The target is a conserved membrane family protein from Mycobacteroides abscessus.

Target sequence (possibly a single domain): MSPKGAPKLPSFAPKHVVYMVFGESAGTGTLTYLDVDSRPHRVDFTTLPWTHEEVTTRTSMLANLMAQSTGDELGCRIIVNGEVRDEQVQSREQGSVACKVKSA

Starting nanobody binder, numbered sequentially along the chain: QVQLQESGGGLVQPGGSLRLSCIASGRTDGALILGWFRQVPGKERTFVSGILVSFDSTYYVNSVKGRFTISRDRAKNTVYLQMNSLKPEDTAVYYCAATDRGQNYSYWGQGTQVTVSS

Predicted structure:
């Protein structure tokens, strides 16, 4: 009984890296994330939570997510195969957050 | 095309419970989040709870943690929101929503009214 992508040994099953930006009073904002090839992508958001999935068969990827908003209470989260690997929350008005997993 | 249809709203006393249902039809294989928003008149819609499709991981805003439970039945293409210990501030129109492949919330139901009053 092994869930898909269980991380006991190096795995050749696809790895799912999910980026999430969230916040109840964050308002609108911008975020930047790295894809599987370490290329940056910029997204303008008006509705949260925002999510994006990268899928790779490599043993690791650099996962990086940064966001800022017009409001307060902004957070980010990086989830690898269902497990939260980084999460940051900022409560300042017009704040920013950054989440990183160097070897996702 | 994805169509979402909510049901289960109604009038309930404080402390009561309701279970919302959202039936999805059409292609949902690109959605990353299936979930619920709510809207109070004069304010914008706000996120309540969602399920990340890839691993059925659940997510809740702080104001409903411990009181609301989201779940889904993959065979019926249905998402549920069990709302317990309801408070007057939970009064709102509740919308089922889903993201598209571009990670935008492009699919919305018609809304179902939940009213909590003594």
């Amino acid at each position: 009984m092994s869930p898909k992508g269980a991380p006991k040994l190096p795995s050749f099953a696809p790895k799912h890296v999910v980026y999430m930006v969230f916040g109840e009073s964050a308002g609108t904002g911008t975020l930047t994330y790295l894809d599987v090839d370490s290329r940056p992508h910029r997204v303008d958001f008006t509705t949260l939570p925002w999510t994006h999935e990268e899928v790779t068969t490599r043993t690791s990827m650099l996962a990086n997510l940064m966001a800022q908003s017009t409001g307060d209470e902004l957070g980010c989260r990086i989830i690898v195969n269902g497990e939260v690997r980084d999460e940051q929350v900022q409560s300042r008005e017009q704040g920013s957050v950054a989440c990183k997993v160097k070897s996702a | 095309q994805v169509q979402l249809q909510e049901s289960g709203g109604g009038l309930v006393q404080p402390g009561g419970s309701l279970r919302l249902s959202c039936i999805a039809s059409g292609r949902t294989d690109g959605a990353l989040i299936l979930g619920w928003f709510r809207q109070v008149p004069g304010k914008e819609r706000t996120f309540v709870s969602g399920i990340l499709v890839s691993f059925d991981s659940t997510y809740y805003v702080n104001s409903v943690k411990g009181r609301f439970t989201i779940s889904r039945d993959r065979a019926k293409n249905t998402v549920y929101l069990q709302m317990n210990s309801l408070k007057p501030e939970d009064t709102a129109v509740y919308y089922c929503a889903a993201t598209d492949r571009g990670q935008n919330y492009s699919y919305w139901g018609q809304g179902t009214q939940v009213t909590v009053s003594s």

All structures and outcomes here are computed predictions, and none has been tested by experiment.

Q: Step 1 makes L32I in the binder's CDR1 and Q103I in CDR3. Is it predicted to bind the target more or less avidly?

A: Less avidly, it seems, and the variant cannot be placed reliably. L32 lies against target T51 and H52, while Q103 rests on target W50 and hydrogen-bonds to target H52. Isoleucine's side chain cannot make that bond, though either mutation could be responsible. The starting design remains the current lead.

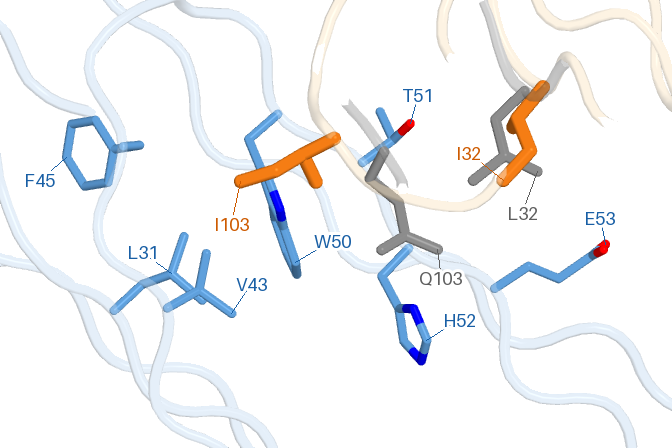
L32I and Q103I overlaid on the earlier pose near target W50, T51 and H52, with old side chains gray, new ones orange and target residues blue. Here and below, any dashes link polar atoms that lie close in one sampled model; some don't hold up in repeat predictions, and the text doesn't count them.

Q: Step 2 makes L52T in CDR2. Is this binder expected to be stickier to the target?

A: No, less sticky, with no dependable binding mode. L52 meets target M20, a nonpolar side chain on a strand. Shorter, more polar threonine probably covers it less well.

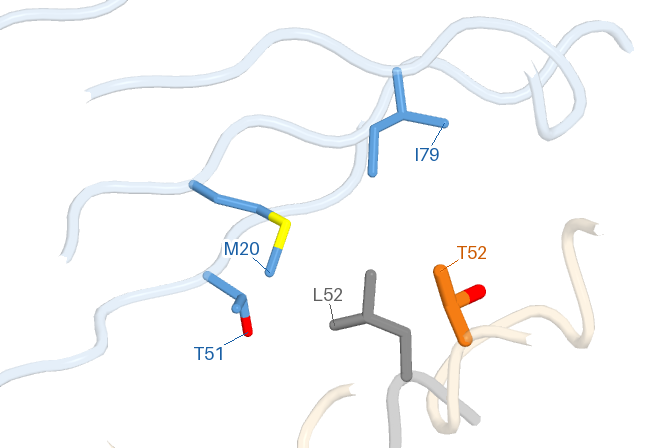
L52T near target M20, T51 and I79.

Q: What verdict does the prediction give step 3, Y59W in CDR2?

A: Unfavourable; predicted binding goes down and the docking becomes uncertain. Y59 lies against target R77, and aromatic rings pair well with arginine. Tryptophan is aromatic too, so its extra bulk or missing hydroxyl may be the problem.

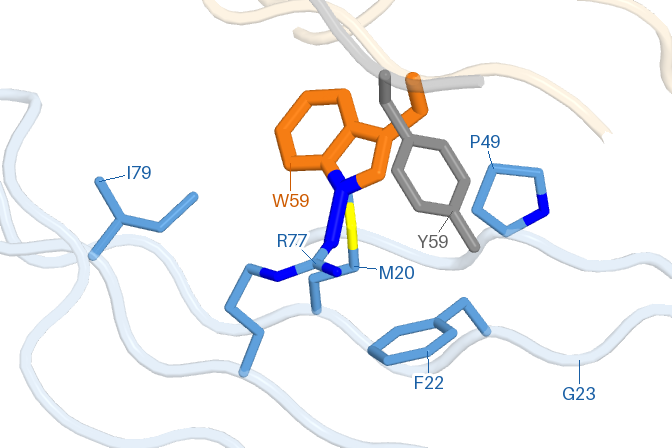
Y59W near target M20, F22 and R77.

Q: After step 4, L32Y and I33T in CDR1, is modelled binding more or less avid?

A: Less avid, with no clear placement. L32 covers target T51 and H52, and I33 covers target P49 and T51. Tyrosine might crowd this strand, or threonine might weaken the nonpolar contact; the pair cannot tell us which.

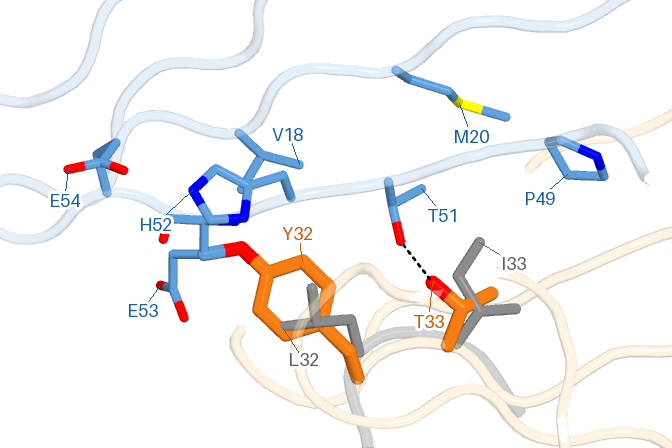
L32Y and I33T near target P49, T51 and H52.

Q: Does step 5, F55I in CDR2 with Q103R, make the binder stickier in the prediction?

A: No, less sticky, and its position is unresolved. F55 lies against target H16, N81 and G82, where isoleucine cannot offer the same flat face. Arginine puts a longer, charged chain where Q103 bonds to target H52. Either could hurt.

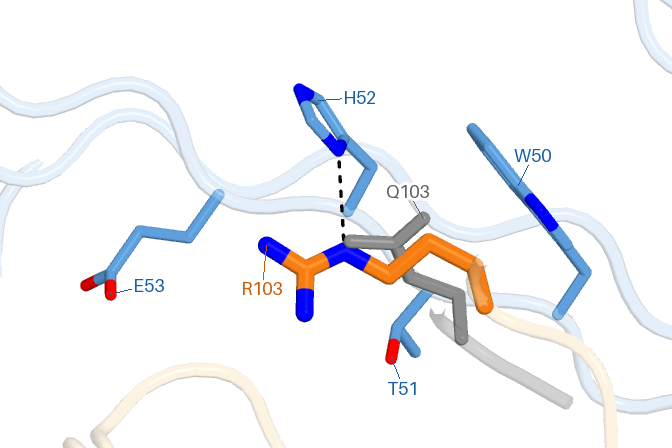
Q103R near target W50, T51 and H52.

Q: What is the computed verdict on step 6, I33Y with Q103T?

A: Unfavourable; expected binding drops, and no trustworthy complex emerges. Tyrosine may be too large for I33's place against target P49 and T51, and threonine may be too short to bond to target H52 as Q103 does.

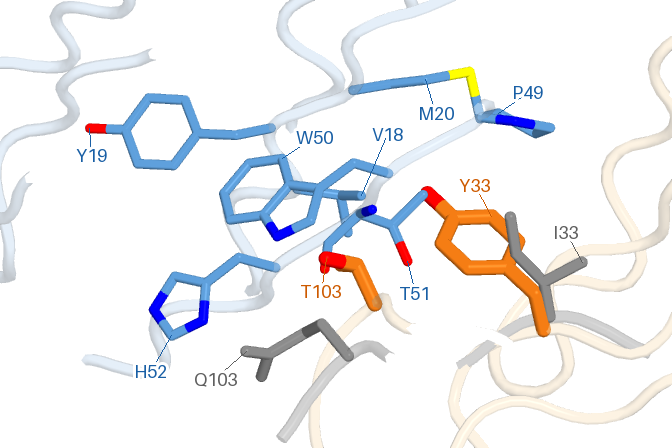
I33Y and Q103T overlaid on the earlier pose near target P49, W50, T51 and H52.

Q: After step 7, S57T in CDR2 with Q103R, should the model's binder hold on more or less avidly?

A: Less avidly, it seems, again without a settled placement. S57 only grazes target G82, so it has little contact to lose. That points toward Q103R, shared with step 5, although it is not tested alone.

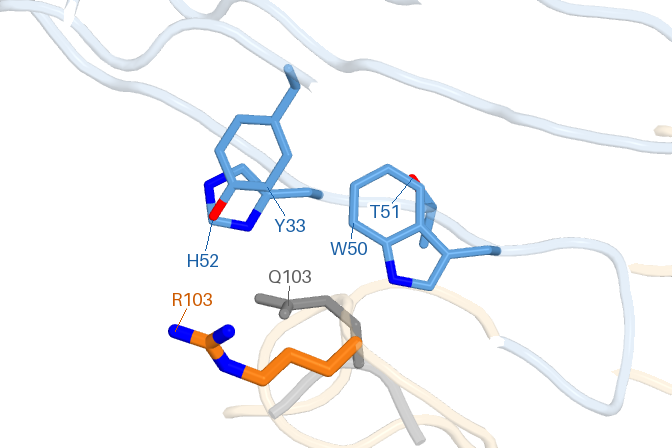
Q103R near target W50, T51 and H52.

Q: Step 8 makes S57Y and, in CDR3, Y105W. Is the binder predicted to be stickier?

A: Yes, stickier, and this variant becomes the current lead. Where serine merely brushed target G82, Y57 spreads across target R77, I79 and V84. W105 keeps tyrosine's contact with target P49 and the hydrogen bond to its backbone, though the contact with target T47 drops out here. The added surface at 57 is a plausible source of the gain, but neither mutation is isolated.

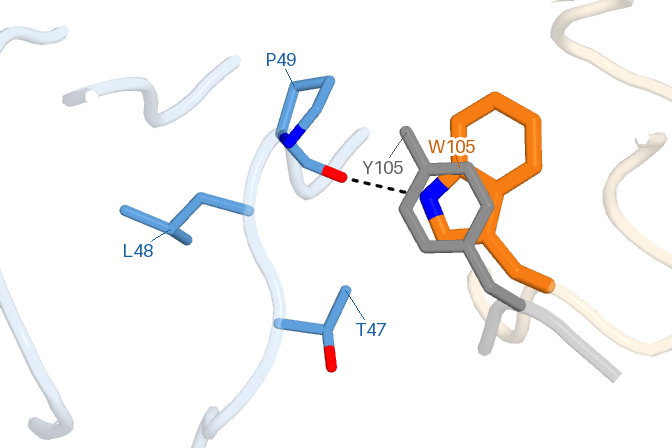
Y105W near target T47, L48 and P49.

Q: What verdict does the model give step 9, L34I in CDR1?

A: Favourable; predicted binding goes up, and I34 joins Y57 and W105 in the current lead. Neither leucine nor isoleucine makes lasting contact with the target, so the contacts do not explain this. An indirect effect on the loop's shape is possible.

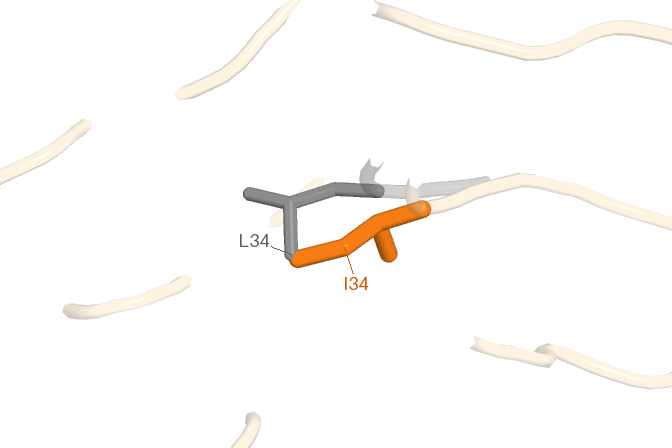
L34I, with no target residue close enough to be drawn.

Q: After step 10, S54A and Y57F in CDR2, is computed binding more or less avid?

A: Less avid, it seems. F57 touches target R77, I79 and V84 just as tyrosine does, but A54 loses serine's hydrogen bond to target E53. A hydroxyl is a good partner for a carboxylate, so that loss is the likelier cause, though tyrosine's hydroxyl disappears too.

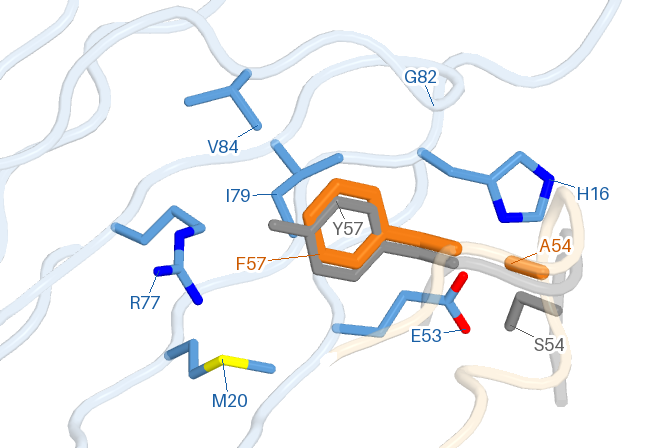
S54A and Y57F near target E53, R77, I79 and V84.

Q: Is step 11, Y57K, expected to make the binder stickier?

A: No, far less sticky, and the model cannot settle on a complex. Y57 covers target R77, I79 and V84. Lysine would bring a positive charge beside an arginine and a nonpolar patch, probably a poor match for both.

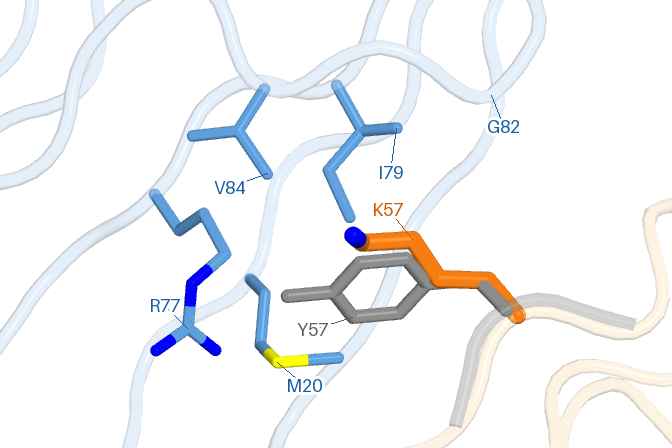
Y57K overlaid on the earlier pose near target R77, I79 and V84.

Q: What is the predicted verdict on step 12, F55T with Y57Q?

A: Strongly unfavourable; modelled binding falls sharply, with no reliable docking. The binder gives up F55's ring against target H16 and G82, and Y57's against target R77, I79 and V84. How much each loss matters cannot be separated here.

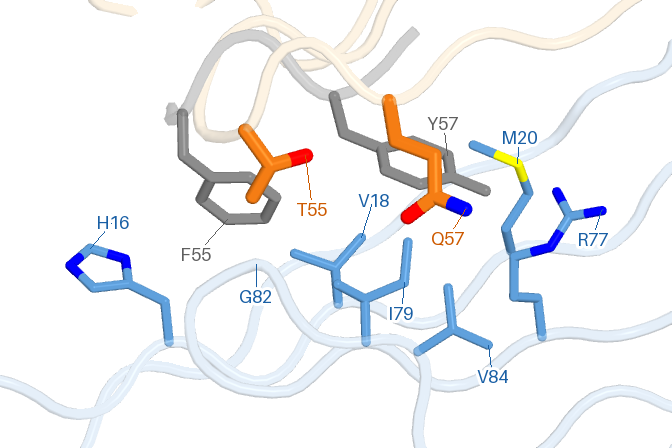
F55T and Y57Q near target H16, R77, I79 and G82.

Q: After step 13, L32G with Y57N, is the binder predicted to bind more or less avidly?

A: Far more avidly, it seems, and both mutations enter the current lead. L32 lay along target T51, H52 and E53, whereas G32 only skims target T51. N57 gives up target R77 and V84, keeps target I79, and nestles against target G82 with a hydrogen bond to its backbone.

Position 57 therefore does not require a ring. A short amide may be the right length to reach that backbone, while glycine may relieve crowding or let CDR1 relax. Neither can take the credit alone.

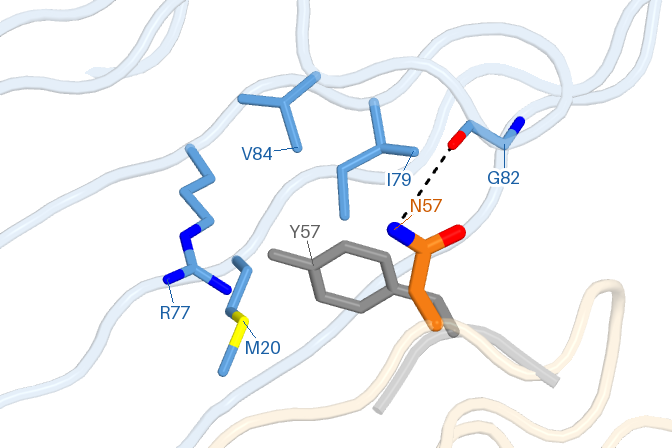
Y57N near target R77, I79, G82 and V84.

Q: Does step 14, T99L and Q103G in CDR3, make the modelled binder stickier?

A: No, much less sticky. L99 gains a contact with target T51 that threonine lacked. However, Q103 rests on target W50 and T51 in the current lead, and glycine scarcely reaches them. Elsewhere, L52 loses its contact with target T51 and N57 its contact with target I79, suggesting that the disturbance spreads across the interface.

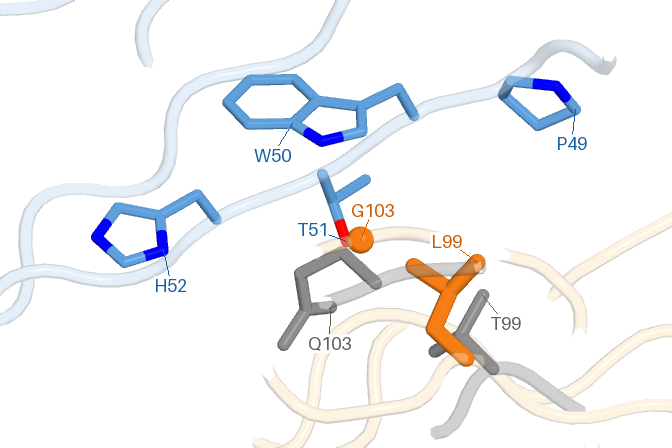
T99L and Q103G near target W50 and T51.

Q: What verdict does the prediction give step 15, F55N?

A: Strongly unfavourable; expected binding drops steeply and the binder's placement becomes doubtful. This single mutation removes the ring lying against target H16 and G82. A small polar amide presumably cannot replace that broad surface, even though asparagine serves at nearby position 57.

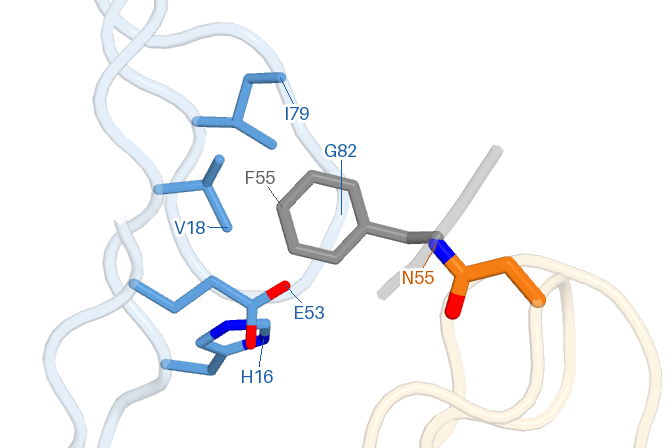
F55N near target H16, V18 and G82.

Q: After step 16, F55N with T99L, is predicted binding more or less avid?

A: Far less avid, with no credible arrangement. The ring against target H16 and G82 is gone again, and replacing T99, which has no stable target contact, does not compensate. F55N alone is enough for a drop this large.

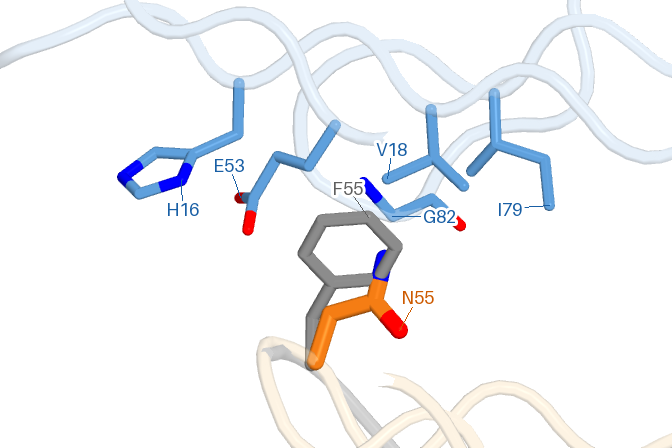
F55N overlaid on the earlier pose near target H16, V18 and G82.

Q: Is step 17, T99L alone, computed to make the binder stickier?

A: No, about equally sticky, so the current lead keeps T99. Leucine only brushes target P49 and T51, apparently too lightly to matter. This implicates Q103G in step 14, either by itself or through its combination with leucine.

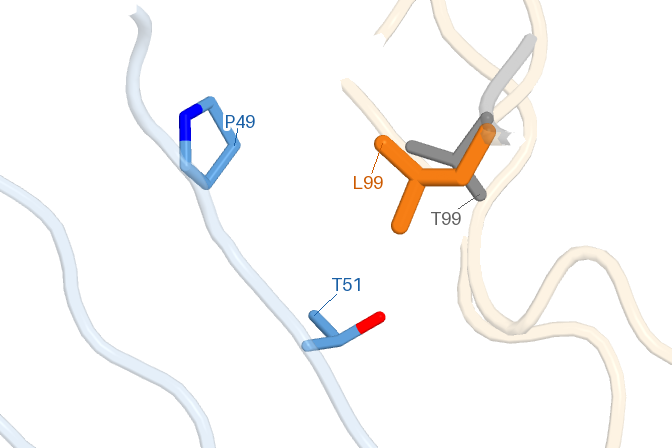
T99L near target P49 and T51.

Q: What is the modelled verdict on step 18, G32H in CDR1 with T58V in CDR2?

A: Neutral; predicted binding is flat, and neither mutation is kept. H32 leans on target E53, where glycine only skimmed target T51. V58, like threonine, hardly meets target R77. Position 32 can evidently hold a sizeable side chain in this setting, so glycine is not essential.

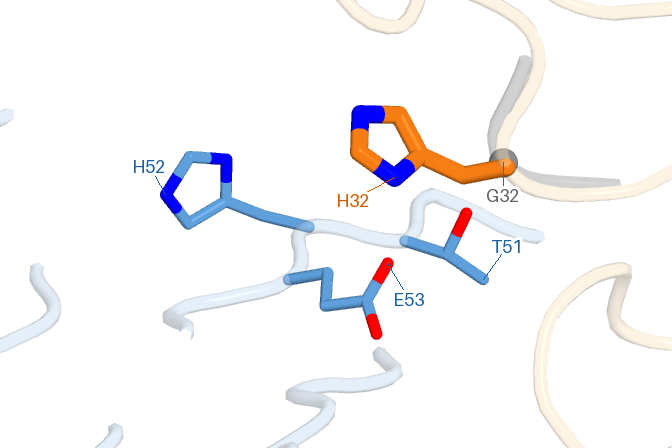
G32H near target T51, H52 and E53.

Q: After step 19, L52I with F55N, is the binder expected to bind more or less avidly?

A: Far less avidly, it seems, and the complex is poorly defined. Isoleucine changes the branching of L52, which sits against target T51, while asparagine removes F55's ring from target H16 and G82. F55N already accounts for such a fall, so little can be inferred about L52I.

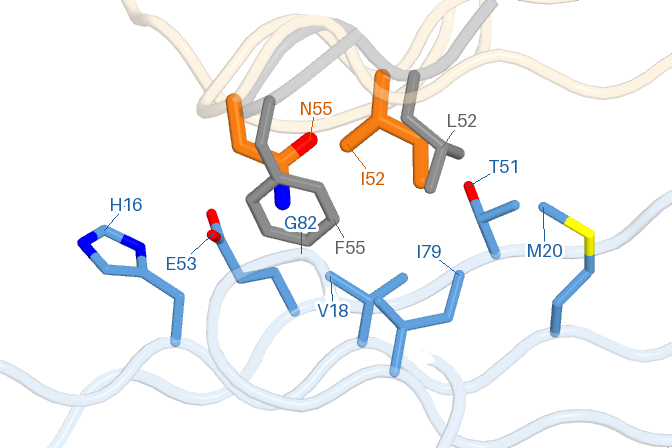
L52I and F55N near target H16, T51 and G82.

The best design overall comes from step 13 and carries L32G, L34I, S57N and Y105W relative to the start. It is predicted to bind far better than the starting design, with a confidently modelled interface.

Final binder sequence: QVQLQESGGGLVQPGGSLRLSCIASGRTDGAGIIGWFRQVPGKERTFVSGILVSFDNTYYVNSVKGRFTISRDRAKNTVYLQMNSLKPEDTAVYYCAATDRGQNWSYWGQGTQVTVSS

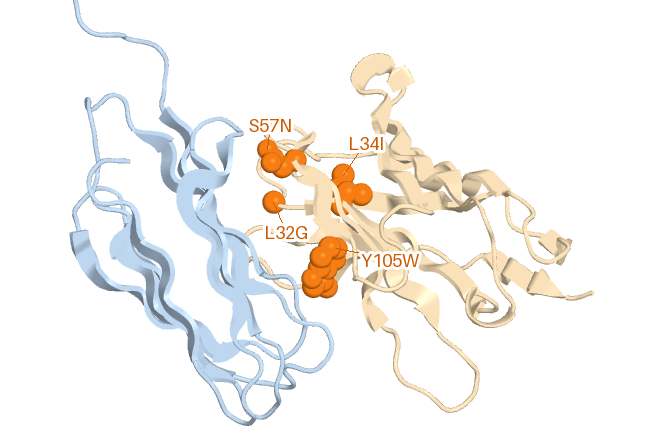
The whole final complex, with the target pale blue, the binder pale orange and the side chains that differ from the start as orange spheres.

For this target, the predictions favour a binder whose CDR2 combines broad rings with well-placed polar groups. That means F55 against target H16 and G82, Y59 across target M20, F22 and R77, S54 hydrogen-bonded to target E53, and N57 against target I79 with a bond to the backbone of target G82.

Along target T47 to T51, they favour nonpolar I33 and L52 on target T51, Q103 on target W50 and T51, and aromatic W105 on target T47 and P49, bonded to the proline's backbone. Glycine or histidine is acceptable at binder position 32, and I34 seems to help indirectly. The framework contributes too, although it was never varied: F37 meets target T47, F47 meets target P49, and V61 and N62 engage target E24.

The predictions argue most clearly against asparagine at binder position 55, lysine at 57, threonine at 52 and tryptophan at 59. They also discourage replacing Q103, I33 or S54, although that evidence comes only from paired mutations.